A tryptophan, the only one in the target sequence, sat on a strand at the binding site of this nucleotide-binding domain containing protein from Streptomyces. The designs were 69-residue minibinders. Every structure and effect on binding described here came from prediction, so each is a plausible estimate and none is a measurement.

Target sequence: RGAGLRPLLVVAGSAEPGVVEQVTRLVAAGARHVPLAPEALAGPDTVALPALAPGTVTVVSVDGSGGVRPGAARRIVAGLARAVSALPERADLVLTGGETARRVLDAAGVTTLWPVGQIHHGAVHSRTPDGRSVVTRPGSFGGPDSFLHIAAALRPRLLSSSLPPAPATAPSQQGVTQ

Starting binder: MKRRKSQVKYPFDIEELKKADKDDLKEILRHLMQFEKESGITIKFPAESEKEKEFLKKLEKEVEKEMKE

Structure prediction before any mutation:
């Protein structure tokens, strides 16, 4: 067993509310959040992502709070794939939706996946020829904790103290303040 | 719970797949085959024996027929 695990990169290429909630839950559990501006992703330059430390979980997301221009989705996903491809680290990947997966995997030179398990309905863990883990799932499948469940499956030691979210057995809690 | 779905456990194990409810297997394959269509990524199951390959190939054909309908 190697001393360092590959970083885990969750690529949330959609600003849909279900995906935003999934990102929020993963970040609350300790993942690093890198929100990216859609206009920067749709532009000609490659957006620089921060370096990924071994054994960490990072989620890159599209920040849709200012709105997304109609028709820009393909350019945004292409920009996201360029940004991910520019990282020197060979991260394990969580990819949502077929278009995001296609672009990111194409940029990484990956054309074939070998499924090795299903984490939850629709979230399939596969391996690339060079041994990277790739989890794919349709859109926003898996409810609000989908990314948490995926991260826990791939990195059980790194997130186990924060998973699942706050214990259900705690006395009745009125709102979570953080 | 009205719906009982056998979730294929992690990792995929052909012997566990053979024991699973056929409808559950078809659902999993349907999702993967749809992903293959949308993404252009080739999905290769880790089937080792010729019997395992034939089992998966037959099941894939059934799912393909159902997806066209």

The starting binder laid Tyr10 and Phe12 along the target's strand around Val116, with Phe12 making a backbone hydrogen bond to that residue. Its second helix faced the target's Ala101, His121 and Val124, and its loop at positions 41 to 45 ran beside the target's Thr111 to Pro115, including the tryptophan, Trp114. Each trial mutated the baseline, the best design up to that point. Below, residues numbered up to 69 are the binder's, and higher numbers are the target's.

The first trial, p.Ser39Asp, was predicted to be deleterious. Ser39, in the second helix, had only grazed the target's Gly98 and Arg102, and the variant could not be placed reliably. A nearby arginine might seem to invite an acid, but the cost of partly burying a charge may have outweighed any attraction.

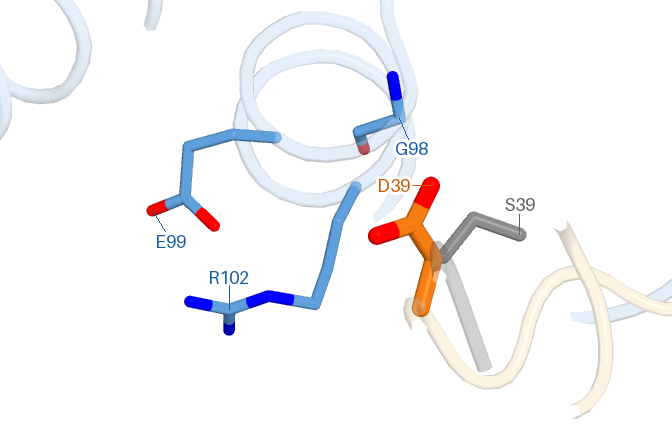
The p.Ser39Asp variant laid onto the earlier pose near Gly98, Glu99 and Arg102, with the old side chain gray, the new one orange and target residues blue. These views use one predicted model apiece and draw its polar contacts as dashes; the discussion ignores those that don't recur across predictions.

The loop mutation p.Ile41Trp gave a poorer predicted binder. Ile41 had nestled against the target's Leu105, Thr111, Thr112 and Leu113, whereas tryptophan left the binding mode uncertain. The indole was probably too large for a space that suited a compact aliphatic group.

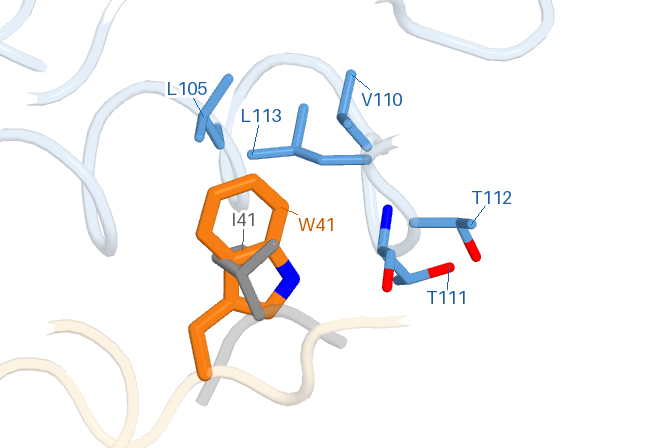
Close-up of p.Ile41Trp beside the target's Leu105 and Val110 to Leu113.

With p.Ser39Thr and p.Thr42Lys together, the modelled interface improved, and both entered the baseline. Thr39 rested against Gly98 and Arg102, plausibly because its extra methyl group filled space that serine had left open. Lys42 kept the backbone hydrogen bonds to Thr111 and Leu113 but gave up packing on Thr112, while Phe35 exchanged Gly98 for Leu113. Neither mutation was tested alone, so the gain belonged to the pair.

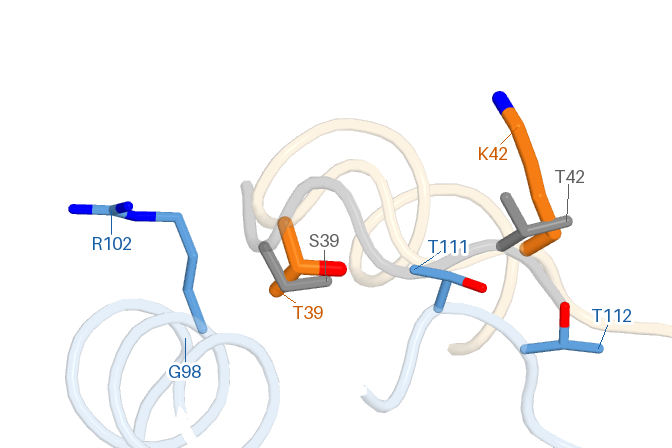
Close-up of p.Ser39Thr and p.Thr42Lys with the target's Gly98, Arg102, Thr111 and Thr112.

Next came p.Tyr10Ile, in the binder's strand, which was predicted to stabilize the complex and was kept. Tyr10 had touched Val116, Gly117 and Ile119 and hydrogen-bonded to His125. The pose shifted, and Ile10 lay on Pro115, Val116 and Gly117, making the backbone bond to Val116 that Phe12 had made at the start. This suggested a two-residue slide in strand register, perhaps helped by isoleucine's preference for extended structure.

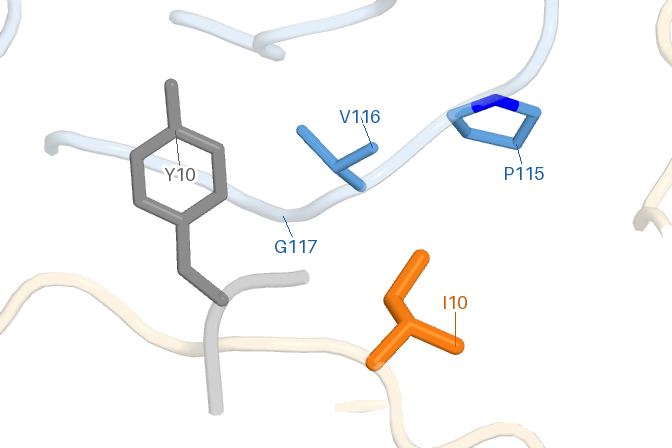
Close-up of p.Tyr10Ile at the target's Pro115, Val116 and Gly117, with the old binder laid onto the new pose.

The combination of p.Lys19Glu, p.Glu27Ser and p.Ile28Ala was predicted to be neutral and was not adopted. Position 19, in the first helix, had no lasting target contact with either charge. In the second helix, Ser27 kept a hydrogen bond to Gln118 but lost His121, and Ala28 gave up Gly117 while its backbone bonded to Gln118. Asp24 also bonded to Gln118, and His31 traded Phe141 for Val124 and Thr136. Gains and losses may have cancelled.

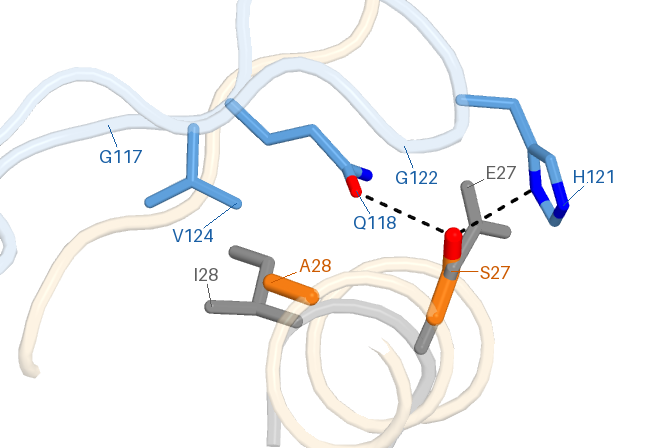
Close-up of p.Glu27Ser and p.Ile28Ala with the target's Gly117, Gln118, His121, Gly122 and Val124.

Alone, p.Ile28Ala left predicted binding about the same, and the baseline stood. Ile28 had leaned on Gly117 and Gln118, while alanine only brushed Gln118. The larger side chain's packing apparently contributed little.

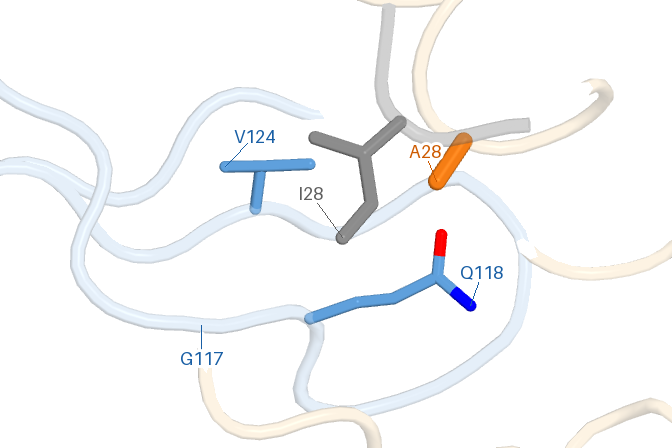
Close-up of p.Ile28Ala near the target's Gly117, Gln118 and Val124.

The trial of p.Lys42Met was also neutral in the prediction, so lysine stayed. Both residues held Thr111 and Leu113 through backbone hydrogen bonds, which need no particular side-chain charge. Elsewhere, His31 lost contact with Phe141 at no evident cost.

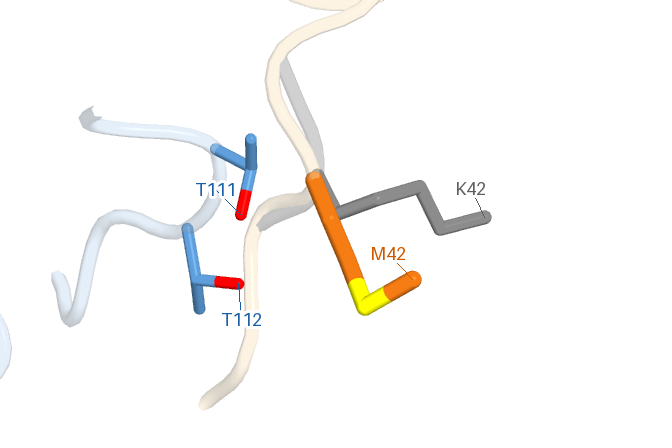
Close-up of p.Lys42Met beside the target's Thr111 and Thr112.

On its own, p.Glu27Ser produced a better predicted binder, which became the baseline. Serine lost glutamate's packing on Gln118 and His121 but preserved hydrogen bonds to both. His31 left Phe141, settled against Val124 and Thr136, and hydrogen-bonded to the latter. A shorter polar side chain may have let the helix seat more closely, although the same mutation had brought no net gain alongside p.Lys19Glu and p.Ile28Ala, when the His121 bond was lost.

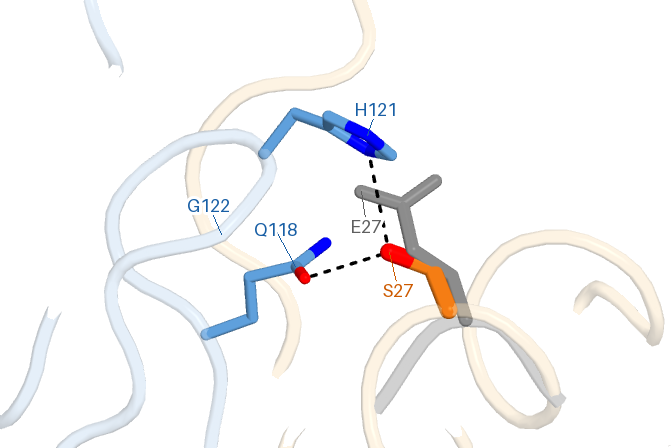
Close-up of p.Glu27Ser with the target's Gln118, His121 and Gly122.

The strand mutation p.Lys9Arg was predicted to bind worse. Lys9 had scarcely met Val116 and Gly117, whereas arginine found a hydrogen bond to His125. However, the pose moved: Val8 lost its backbone pairing with Gln118 to Ile10, Gln7 left Ile119, and Phe12 returned to Pro115 and Val116. The new bond seemingly came at the price of a slip back toward the starting register.

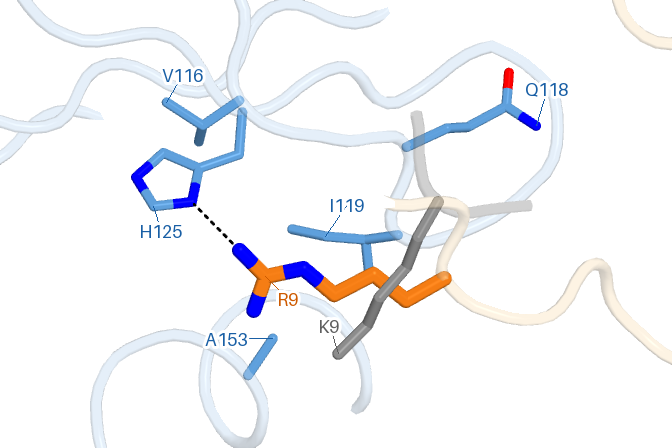
Close-up of p.Lys9Arg near the target's Val116, Gln118, Ile119 and His125, with the old binder laid onto the new pose.

When p.Ser6Gly was paired with p.Leu32Asn, the modelled interface deteriorated. Ser6, in the loop before the strand, had been at the margin of Gln118 and Ile119, and glycine made a backbone bond to Gln118. Leu32 had covered Pro115 and Val124, which Asn32 hardly reached, and His31 lost Arg137 and Pro138. A polar amide is a poor match for that nonpolar patch, though this trial could not separate the two mutations.

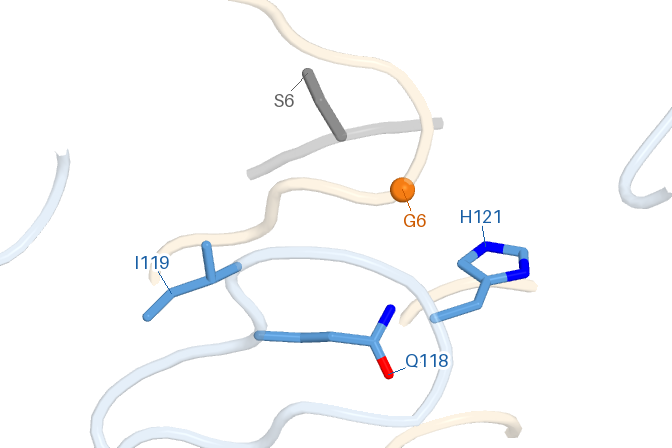
Close-up of p.Ser6Gly with the target's Gln118, Ile119 and His121.

Tested singly, p.Ser6Gly was predicted to be strongly deleterious. This time glycine made no bond to Gln118 and only skimmed Ile119. The pose shifted, breaking the contacts of Gln7 with Ile119, Val8 with Gln118 and Ile10 with Pro115, while Lys9 paired with Gln118 and Phe12 moved onto Pro115 and Val116. Added flexibility may have loosened the register in this setting. The preceding loss therefore could not be assigned simply to Asn32.

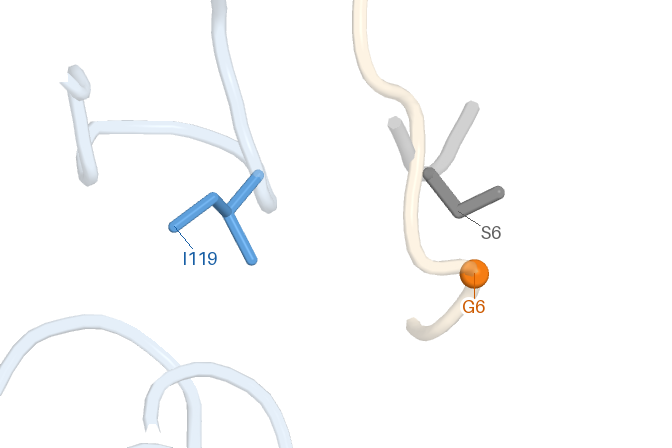
Close-up of p.Ser6Gly beside the target's Ile119.

With p.Lys42Tyr, the design was a far poorer predicted binder. The backbone bonds to Thr111 and Leu113 survived, yet the pose changed, and Gln7, Val8 and Ile10 lost the same contacts as Phe12 moved in again. The local contacts did not explain why an aromatic ring here disturbed the strand.

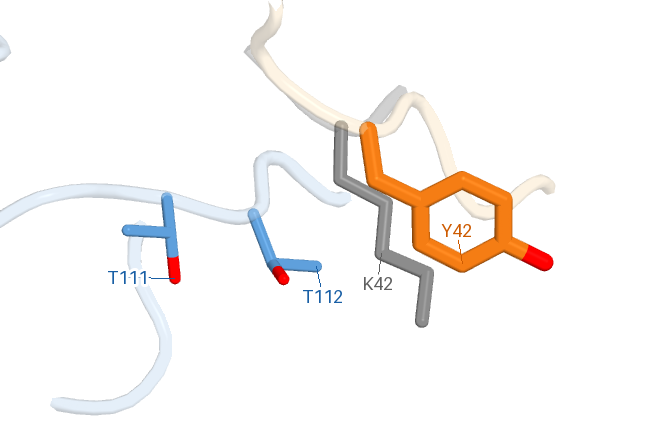
Close-up of p.Lys42Tyr near the target's Thr111 and Thr112, with the old binder laid onto the new pose.

Together, p.Leu32Tyr, p.Phe35Tyr and p.Lys42Met were predicted to destabilize the complex greatly. Leu32 had sat on Pro115 and Val124, and Phe35 on Ala101, Leu113 and Thr136, but no dependable pose emerged for the variant. Since Met42 had been tolerated in an earlier baseline, suspicion fell on the tyrosines, which brought bulk and hydroxyl groups to a largely nonpolar surface. Neither was isolated.

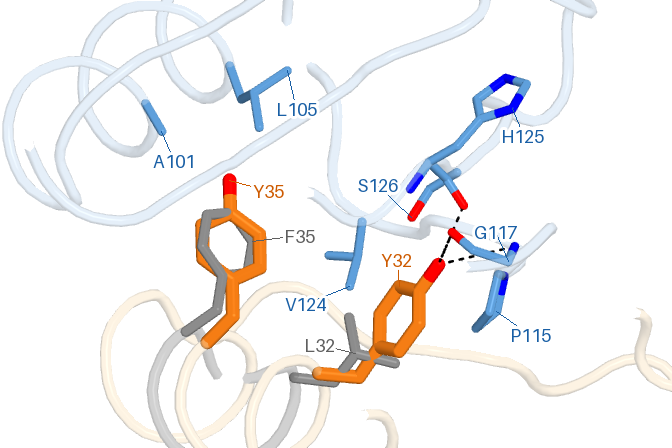
Close-up of p.Leu32Tyr and p.Phe35Tyr among the target's Ala101, Leu105, Pro115, Val124 and Ser126.

The trial combining p.Ser6Gly, p.Ile28Ala and p.Ala47Tyr was predicted to be beneficial, and all three were carried forward. Gly6 and Ala28 each made a backbone hydrogen bond to Gln118, though Ala28 gave up isoleucine's contacts with Gly117 and Val124. Val8 gained packing on Gln118, Asp24 bonded to Gln118 and His121, and His31 lost a bond to Gly122. Position 47, in a loop, had no persistent target contact before or after. Singly, Gly6 had been strongly deleterious in the predictions and Ala28 neutral in an earlier baseline. They may have cooperated to enclose Gln118, but an indirect effect of Tyr47 could not be excluded.

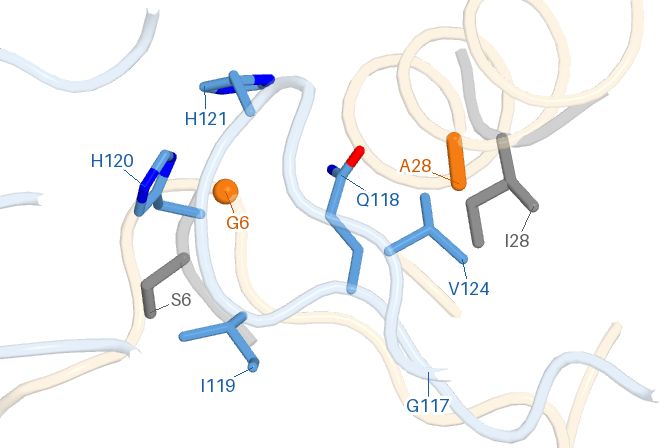
Close-up of p.Ser6Gly and p.Ile28Ala with the target's Gly117 to His121 and Val124.

A variant carrying p.Gly6Ser, p.Ile10Phe and p.Lys42Thr was predicted to bind worse. Ser6 touched His120 instead of bonding to Gln118, and Val8 lost its packing on Gln118. Phe10 reproduced isoleucine's contacts, and Thr42 kept the loop's backbone bonds. The looser hold on Gln118 was a plausible cause, but the three effects were not separated.

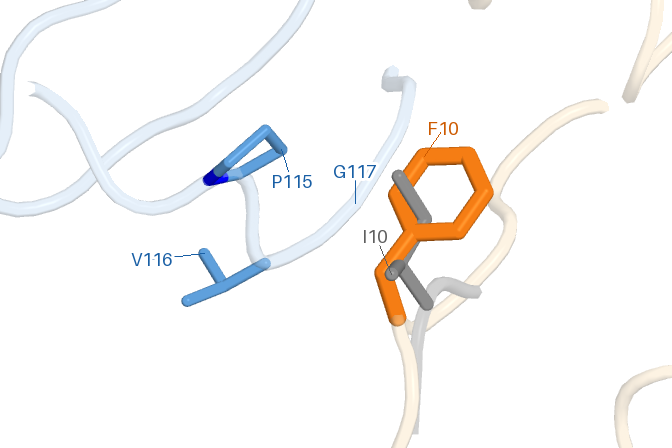
Close-up of p.Ile10Phe against the target's Pro115, Val116 and Gly117.

Under p.Lys2Glu, p.Asp24Asn and p.Lys44Leu, the modelled interface deteriorated sharply. Position 2 made no regular target contact in either form. Asn24 retained the bonds to Gln118 and His121, and Leu44, like lysine, lay on Thr112 and Trp114 with a backbone bond to Leu113. The pose shifted, but these unchanged contacts offered no explanation. All three mutations altered charge, which might have mattered.

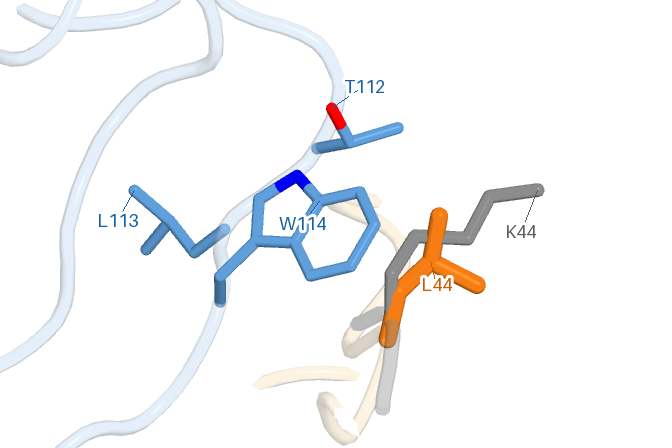
Close-up of p.Lys44Leu with the target's Thr112, Leu113 and Trp114.

The best design overall carried p.Ser6Gly, p.Tyr10Ile, p.Glu27Ser, p.Ile28Ala, p.Ser39Thr, p.Thr42Lys and p.Ala47Tyr. It was predicted to bind far better than the starting design, with a confidently modelled interface.

Final binder: MKRRKGQVKIPFDIEELKKADKDDLKSALRHLMQFEKETGIKIKFPYESEKEKEFLKKLEKEVEKEMKE

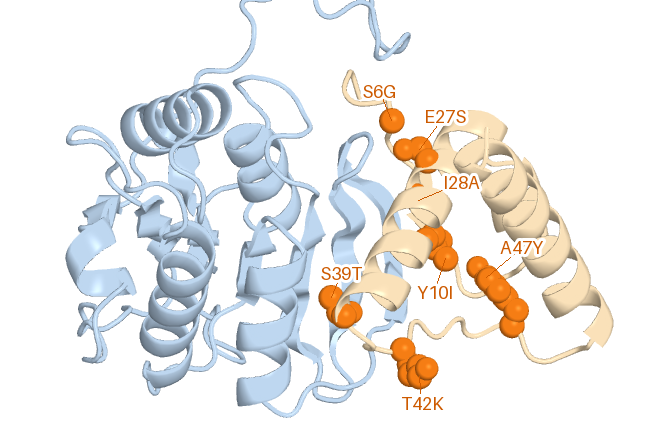
The whole final complex, with the target pale blue, the binder pale orange and the side chains that differ from the start as orange spheres.

The predictions favored a binder that paired its backbone with the target in two places: Val8 and Ile10 with Gln118 and Val116, and Lys42 and Lys44 with Thr111 and Leu113. Isoleucine was preferred to tyrosine at position 10. Around the target's Gln118 and His121, they favored a short polar residue at 27 and a hydrogen-bond network involving Gly6, Asp24 and Ala28, with glycine succeeding only alongside Ala28 and Tyr47. His31 reached Thr136, nonpolar Leu32, Phe35 and Ile41 covered the surface from Val124 to Leu105, and small, uncharged Thr39 fitted against Gly98 and Arg102.

The predictions argued against aspartate at 39, large aromatic residues at 41 or 42, arginine at 9 and, less certainly, polar or bulkier replacements at 32 and 35. They also cautioned against losing the strand register, since every variant in which Phe12 returned to Pro115 was a poorer predicted binder, even when it gained a hydrogen bond.